A minibinder for a Caudoviricetes coil-containing protein

A surface that mixes aromatic rings with charged and amide groups poses a double problem: a binder must cover the nonpolar parts without stranding polar groups away from water or a partner. The largely helical site on this target, a coil-containing protein from unclassified Caudoviricetes (possibly one domain of it), was such a surface.

Target sequence: MQTTTWQQFYKSFLQVLETTPSYRLGQHFMNMFIYDTSEFTCDEVCKGLWNKTGDQAFTQCFEVINKYQWDVENLPLVNRSK

Starting binder, 81 residues: SVLRRLYRALDSPEIEDAVEAVRRELASPGVIASPEITRAIFEALEEYERDPDLSRFSPRSQREYLRDLLFQAIYVAERQQ

Structure prediction before any mutation:
């Protein structure tokens, strides 16, 4: 299982944002950590996150982290290759 | 809130030293933050200053990273009170 830190996650978001200004923090978080990104079937704590950025996205990301009791030094990267 | 004050201090286009701007704002009259929040902010500034990887980012992105560190520090500290 691969992991990352919040700091590395945020840096990777900034890296994409430098070339793709419409990219969103909530979108990036769900892409990296949330297996089910569907608005209809995703976990309630993730509802609406895909379309958020800025402070609202940041706050909701930490609500997700808290619900799943994740460690910000060892955030579990989702594996989509299967 | 103290976070809003810090963000305003960082938004000035004339700033060359973002860390010093935050320190100056924290010391200014009218800024009220608990000892726990103040400590969290200083720890975030130290983390920012010691991060060797930030130089590869644009100045704008470095500023956004500092904003992220400050938000995280204050958010966590406020929940613990």
């Amino acid at each position: 299982m691969q992991t990352t830190t919040w700091q590395q996650f945020y840096k990777s978001f900034l890296q994409v944002l430098e070339t793709t200004p419409s990219y969103r923090l909530g979108q990036h978080f769900m892409n990296m950590f949330i297996y089910d990104t569907s608005e209809f079937t995703c976990d309630e704590v993730c509802k609406g996150l895909w379309n958020k950025t800025g402070d609202q996205a940041f706050t909701q990301c930490f609500e997700v982290i808290n619900k799943y009791q994740w460690d910000v030094e060892n955030l579990p990267l989702v594996n989509r290759s299967k | 809130s103290v976070l809003r004050r810090l963000y305003r201090a960082l938004d000035s286009p004339e700033i060359e030293d973002a860390v010093e701007a935050v320190r100056r704002e924290l010391a200014s009259p009218g800024v009220i933050a608990s000892p726990e929040i103040t400590r969290a902010i200083f720890e975030a500034l130290e983390e920012y200053e010691r991060d060797p990887d930030l130089s590869r980012f644009s100045p704008r992105s470095q500023r956004e990273y500092l904003r992220d560190l400050l938000f995280q520090a204050i958010y966590v500290a406020e929940r613990q009170q």

Target residues Trp6, Gln7, Tyr10, Lys11, Leu14, Gln15 and Glu18 lined one part of the site, and Asp55, Phe58, Phe62 and Asn66 another. The binder approached mainly through helix 4 and the preceding loop. However plausible, the structures and binding effects described here were computed, never measured. Each mutant was made from the best design so far, called the template.

1. Y7A/E64V was predicted to diminish binding sharply. In the template, Tyr7 of helix 1 had only grazed the target's Asp55, and Glu64 of helix 4 its Tyr10 and Leu14. The mutant could not be placed reliably on the target. Such slight contacts did not explain the loss, and neither change could be blamed alone.

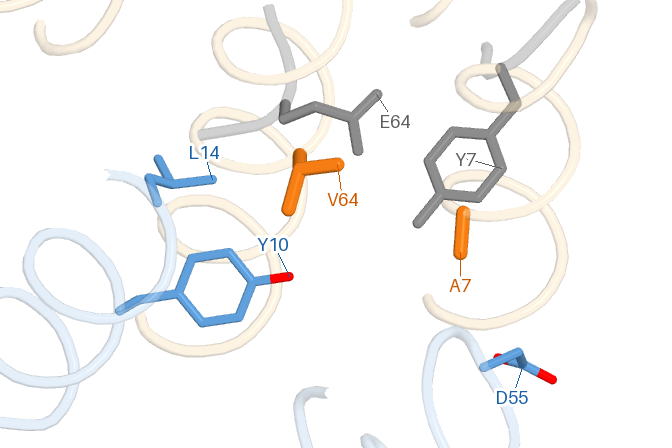
Y7A/E64V is shown near target Tyr10, Leu14 and Asp55, with old side chains gray, new ones orange and target residues blue. Each close-up shows one of several predicted models, with close polar atoms joined by dashes; some don't hold up in repeat predictions, and the text doesn't count them.

2. Y7R/F57Y underperformed in silico. Binder Tyr7 had lain at the margin of the interface, whereas Phe57 in the loop had rested against target Lys11, Leu14 and Gln15. No dependable arrangement emerged for the mutant. An added hydroxyl may have suited that packing poorly, but the arginine could also have contributed.

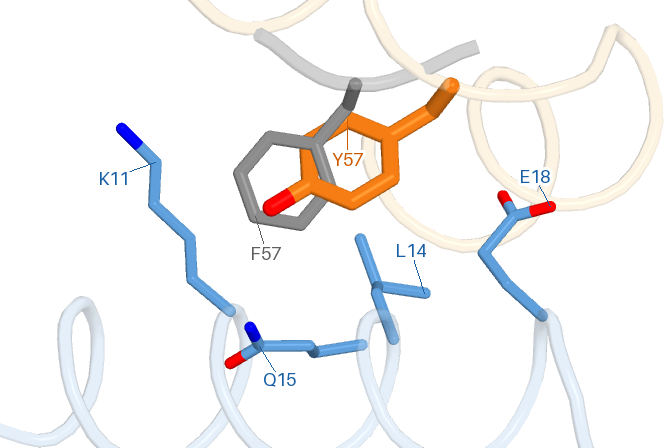
F57Y is shown with target Lys11, Leu14, Gln15 and Glu18.

3. The V2I/Y75K mutant was expected to be a much weaker binder. Its Val2 in helix 1 had made no lasting contact, while Tyr75 in helix 4 had lain against target Phe62. Exchanging that ring for a flexible, charged chain seemed the likelier cause, although the changes were not separated and the mutant's placement was uncertain.

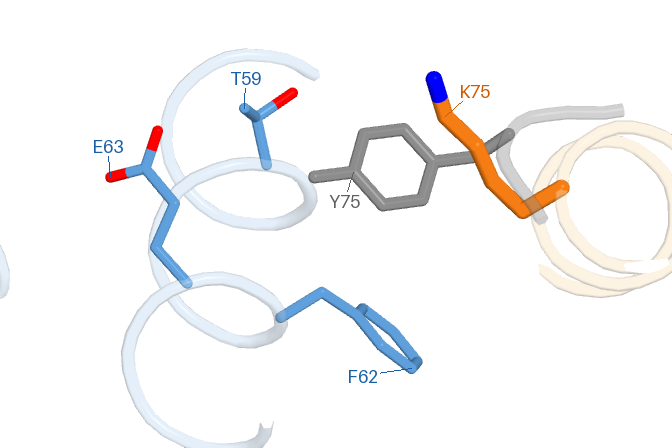
Y75K is shown with target Thr59, Phe62 and Glu63.

4. E64S was predicted to boost binding. Where the binder's glutamate had merely brushed target Tyr10 and Leu14, serine formed a hydrogen bond to Tyr10. A short, neutral side chain probably satisfied the phenolic hydroxyl without holding a charge beside nonpolar surface. This mutant became the template.

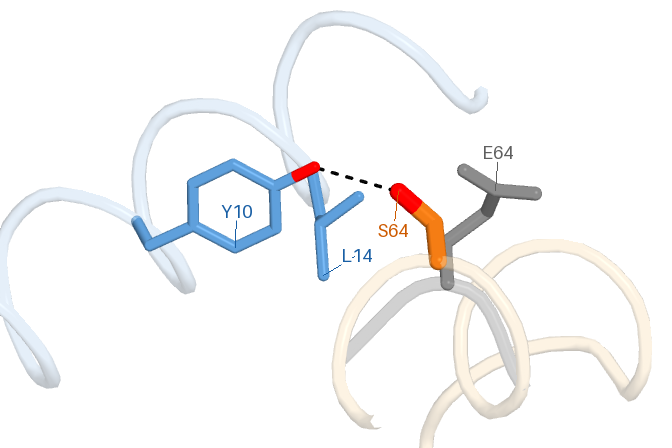
E64S is shown with target Tyr10 and Leu14.

5. F71H outperformed the template in silico by a wide margin. The helix 4 phenylalanine had touched target Phe58 and Phe62; histidine lay against Phe58 and Asp55. Binder Tyr7 gained a hydrogen bond to target Asp55, and binder Tyr75 reached target Phe58 as binder Asp68 left it. Imidazole, flat yet polar, plausibly suited this border between aromatic and acidic surface. The change was carried forward with E64S.

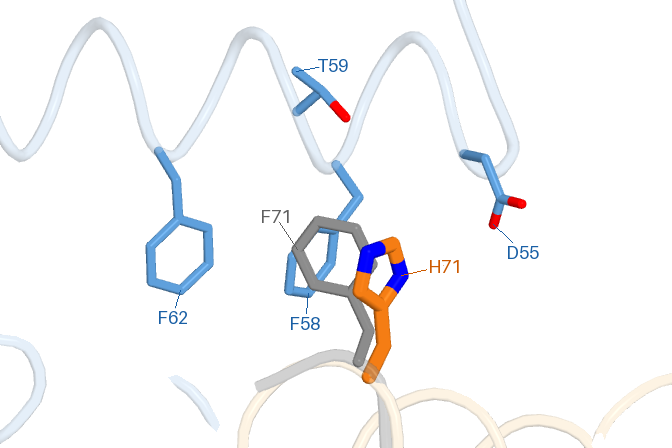
F71H is shown with target Asp55, Phe58, Thr59 and Phe62.

6. With D51T/Y65D, predicted binding diminished greatly. The binder's loop residue Asp51 had formed a salt bridge with target Lys11, and its helix 4 residue Tyr65 had covered target Gln7, Lys11 and Leu14. The mutant found no convincing position. Removal of the charge, the broad ring or both could have been responsible.

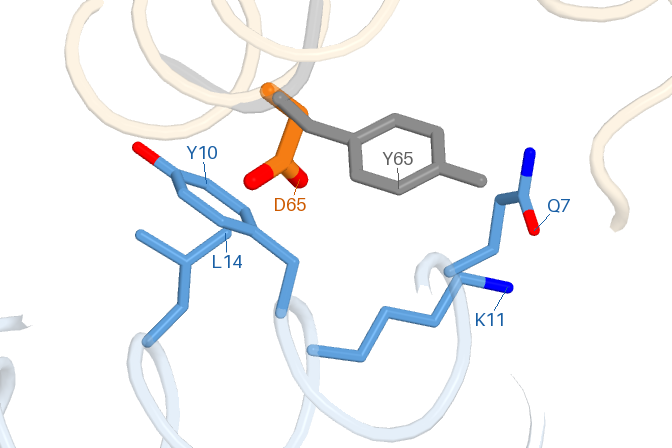
Y65D is shown laid onto the earlier design's pose, with target Gln7, Tyr10, Lys11 and Leu14.

7. L69F was expected to give a weaker binder. In helix 4, leucine had scarcely reached target Gln7, and phenylalanine packed against it. Binder Leu54 also gained contact with target Lys11, and binder Arg67 a salt bridge to target Asp55. However, binder Tyr7 lost its hydrogen bond to Asp55, and binder Asp68 and His71 their packing against target Trp6 and Asp55, respectively. The larger ring may have unsettled the helix.

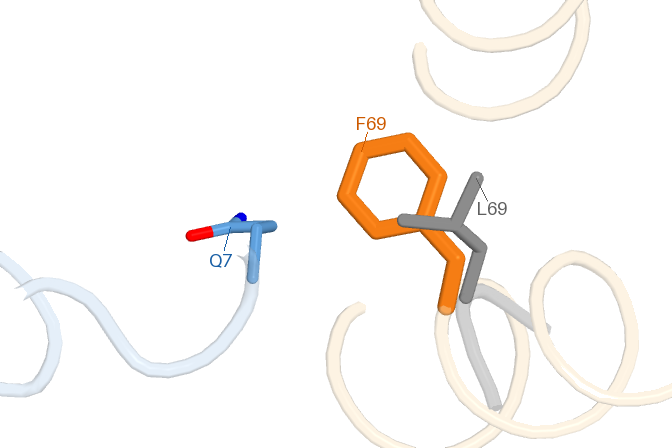
L69F is shown with target Gln7.

8. R56L/F57H underperformed badly in silico. In the binder loop, Arg56 had hydrogen-bonded to target Gln15, but leucine found no steady partner. Histidine gave up the packing of Phe57 against target Lys11, Leu14 and Gln15 for a hydrogen bond to Glu18. Binder Ser58 and Tyr7 lost hydrogen bonds to target Glu18 and Asp55, respectively. The new polar contact apparently could not repay the combined losses.

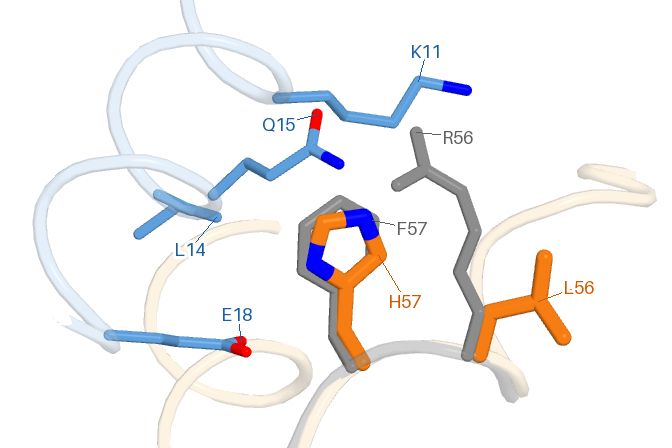
R56L/F57H is shown with target Lys11, Leu14, Gln15 and Glu18.

9. L69K was predicted to diminish binding. Lysine, like leucine, only skimmed target Gln7, so the local contact explained little. Target Asp55 gained a salt bridge to binder Arg67 but lost the Tyr7 hydrogen bond and His71 packing, and binder Arg56 released target Gln15. As with phenylalanine, the cost may have come from a shift in how the binder sat.

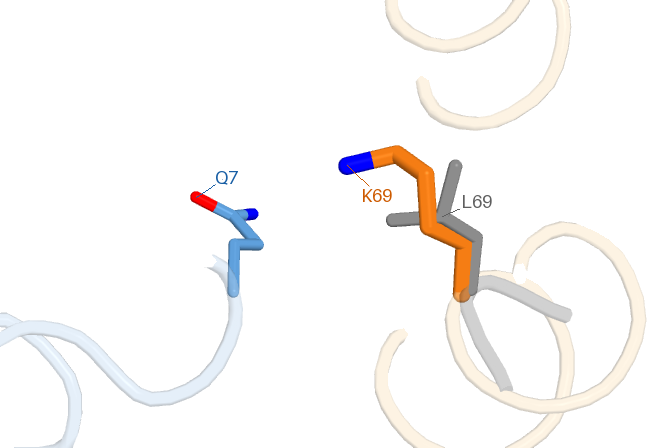
L69K is shown with target Gln7.

10. The D53Y mutant underperformed in silico. Aspartate in the binder loop had formed a salt bridge with target Lys11, whereas tyrosine made no persistent contact. Hydrogen bonds from binder Tyr7 and Arg56 to target Asp55 and Gln15 also disappeared. The position appeared to call for negative charge more than for added surface.

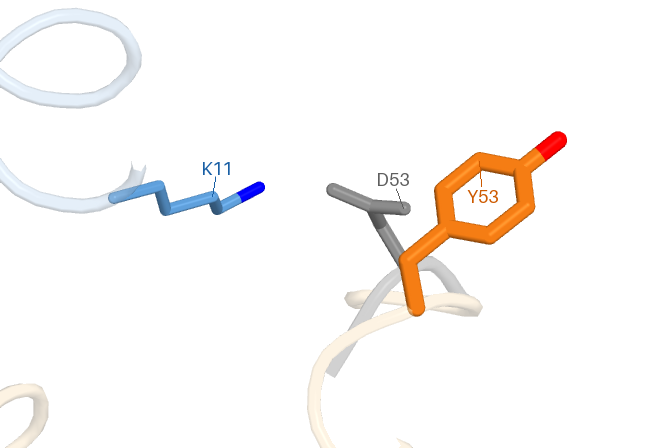
D53Y is shown with target Lys11.

11. A far weaker binder was expected from D51H. Histidine still hydrogen-bonded to target Lys11 and packed against it, but the salt bridge was gone, as were the hydrogen bonds of binder Tyr7 and Arg56. A mostly neutral imidazole was probably a poor substitute for a carboxylate beside the lysine's positive charge, even with contact preserved.

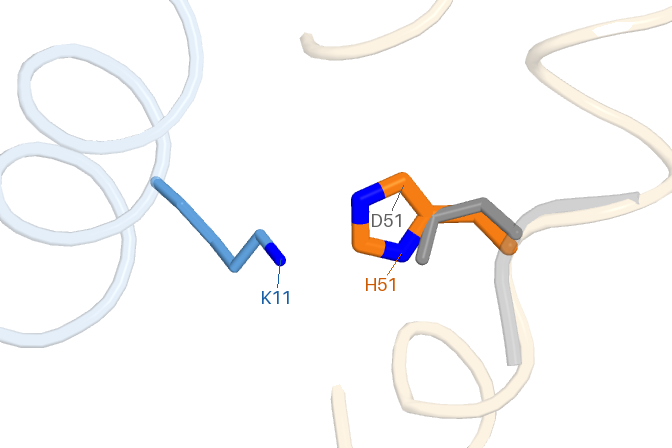
D51H is shown with target Lys11.

12. L54A/Y75F was predicted to diminish binding markedly. Alanine in the binder loop lost the faint contact of Leu54 with target Lys11. Phenylalanine stayed against target Phe62 but lacked the tyrosine's contact with Phe58 and hydrogen bond to Asn66. Elsewhere in the binder, Arg67 and Leu69 gained contacts while Tyr7, Arg56 and Ser61 lost some. The missing hydroxyl may have mattered, but so may the trimmed loop side chain.

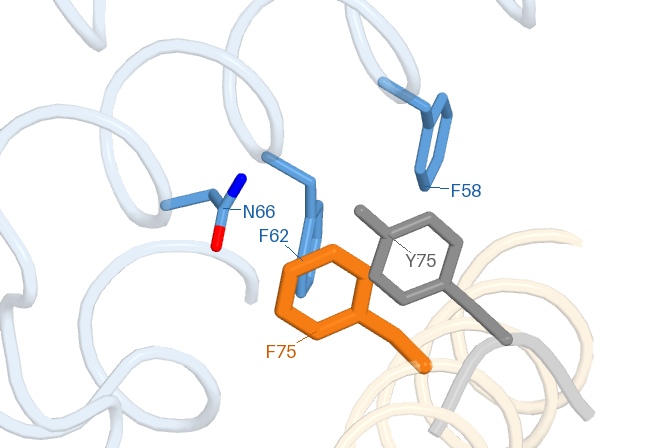
Y75F is shown with target Phe58, Phe62 and Asn66.

13. In silico, F57W fell far short of the template. Tryptophan retained packing against target Lys11 and Leu14 but not Gln15. Binder Ser61 came away from target Leu14, and binder Tyr7 and His71 lost their hydrogen bond and packing with target Asp55. The bulkier indole presumably fitted poorly, suggesting that aromatic character alone was not enough.

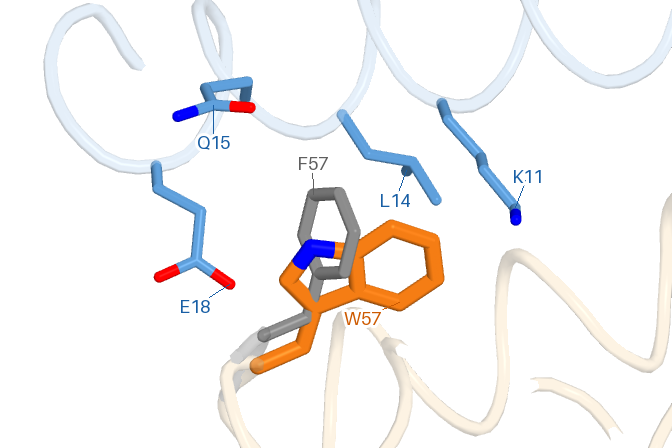
F57W is shown with target Lys11, Leu14, Gln15 and Glu18.

14. The D68S/Q72M mutant was expected to be a stronger binder. In helix 4, serine kept the aspartate's packing against target Trp6 and Tyr10, added Phe58, and bonded to Trp6 through backbone. Binder Gln72 had touched target Trp6 and Phe58 and hydrogen-bonded to Gln7; methionine lay against Trp6, Gln7, Phe62 and Val72. Binder Glu47, Tyr65 and Leu69 gained contacts, while Tyr7, His71 and Tyr75 lost some. Shedding a charge and adding a pliable nonpolar chain likely suited this aromatic patch, though the credit could not be divided. Both changes entered the template.

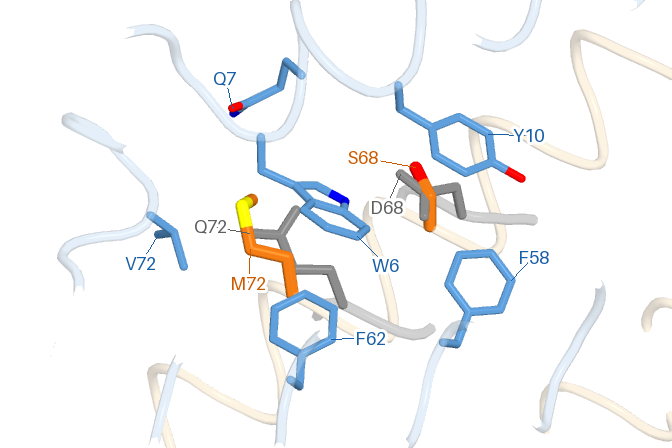
D68S/Q72M is shown with target Trp6, Gln7, Tyr10, Phe58, Phe62 and Val72.

15. F57L greatly diminished predicted binding. Leucine still touched target Leu14, Gln15 and Glu18, but no longer Lys11, which binder Leu54 now contacted. Binder Tyr7, Arg56 and Tyr75 lost interactions with target Asp55, Gln15 and Asn66, respectively. Together with the earlier replacements, this suggested that the site favored the particular size and flatness of a plain phenyl ring.

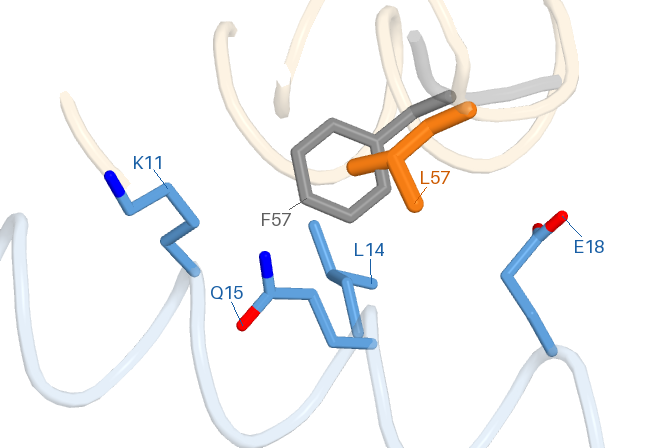
F57L is shown with target Lys11, Leu14, Gln15 and Glu18.

16. D53E left predicted binding essentially unchanged. Glutamate preserved the salt bridge to target Lys11, although binder Arg56 lost its hydrogen bond to target Gln15, and binder Tyr65 its contact with target Leu14. Set beside D53Y, this implied that charge mattered more here than exact length. The template kept its aspartate.

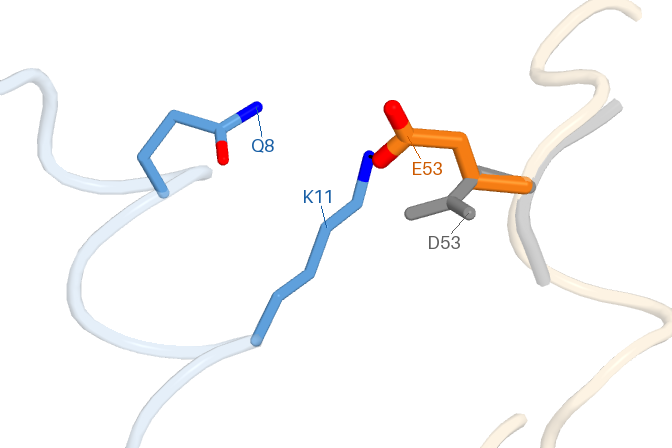
D53E is shown with target Gln8 and Lys11.

17. Y75D underperformed the template in silico. Tyrosine had spanned target Phe62, Ile65, Asn66 and Val72 and hydrogen-bonded to the Asn66 backbone; aspartate reached only Phe62. Binder Arg79 gained contact with target Asn66, but binder Ser68 lost its hold on target Trp6, and binder Tyr7 on target Asp55. A short carboxylate probably could not cover this largely nonpolar surface.

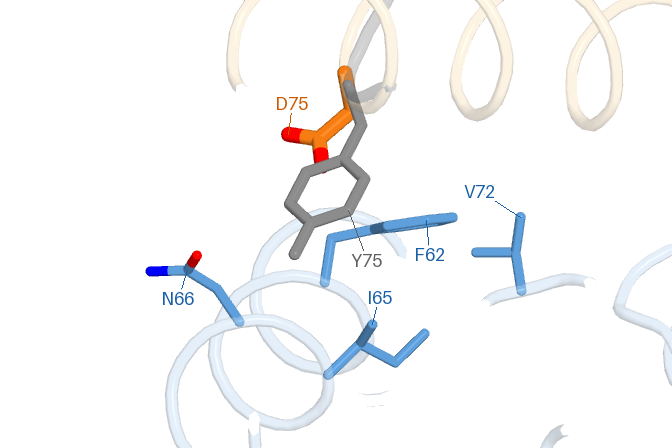
Y75D is shown with target Phe62, Ile65, Asn66 and Val72.

The best design was mutant 14, which carried E64S/D68S/F71H/Q72M, all in helix 4. It was expected to be a much stronger binder than the starting design, and its interface was modelled with confidence.

Final sequence: SVLRRLYRALDSPEIEDAVEAVRRELASPGVIASPEITRAIFEALEEYERDPDLSRFSPRSQRSYLRSLLHMAIYVAERQQ

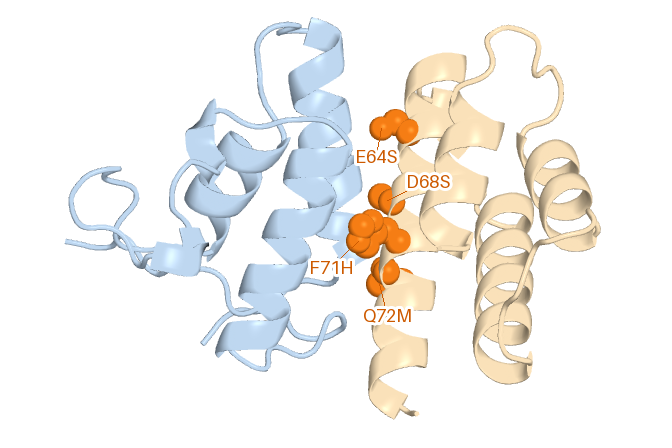
The whole final complex is shown with the target pale blue, the binder pale orange and the E64S/D68S/F71H/Q72M side chains as orange spheres.

In the binder loop, the predictions favored acidic side chains at 51 and 53, paired with target Lys11, and phenylalanine at 57, lying across target Lys11, Leu14 and Gln15. Either acid served at 53. Binder Ser58 and Ser61 hydrogen-bonded to target Glu18, and binder Tyr65 supplied broad packing, though none of these was changed on its own.

Along helix 4, they favored small, neutral serines at 64 and 68 near target Tyr10 and Trp6, histidine at 71 beside target Phe58, methionine at 72 between target Trp6 and Phe62, and tyrosine at 75 reaching target Phe62 and Asn66. Binder Ser68 and Met72 were supported only as a pair. The binder changes they disfavored were removing a loop acid, enlarging or shrinking Phe57, putting phenylalanine or lysine in place of Leu69, and trading the ring of Tyr75 for a charge.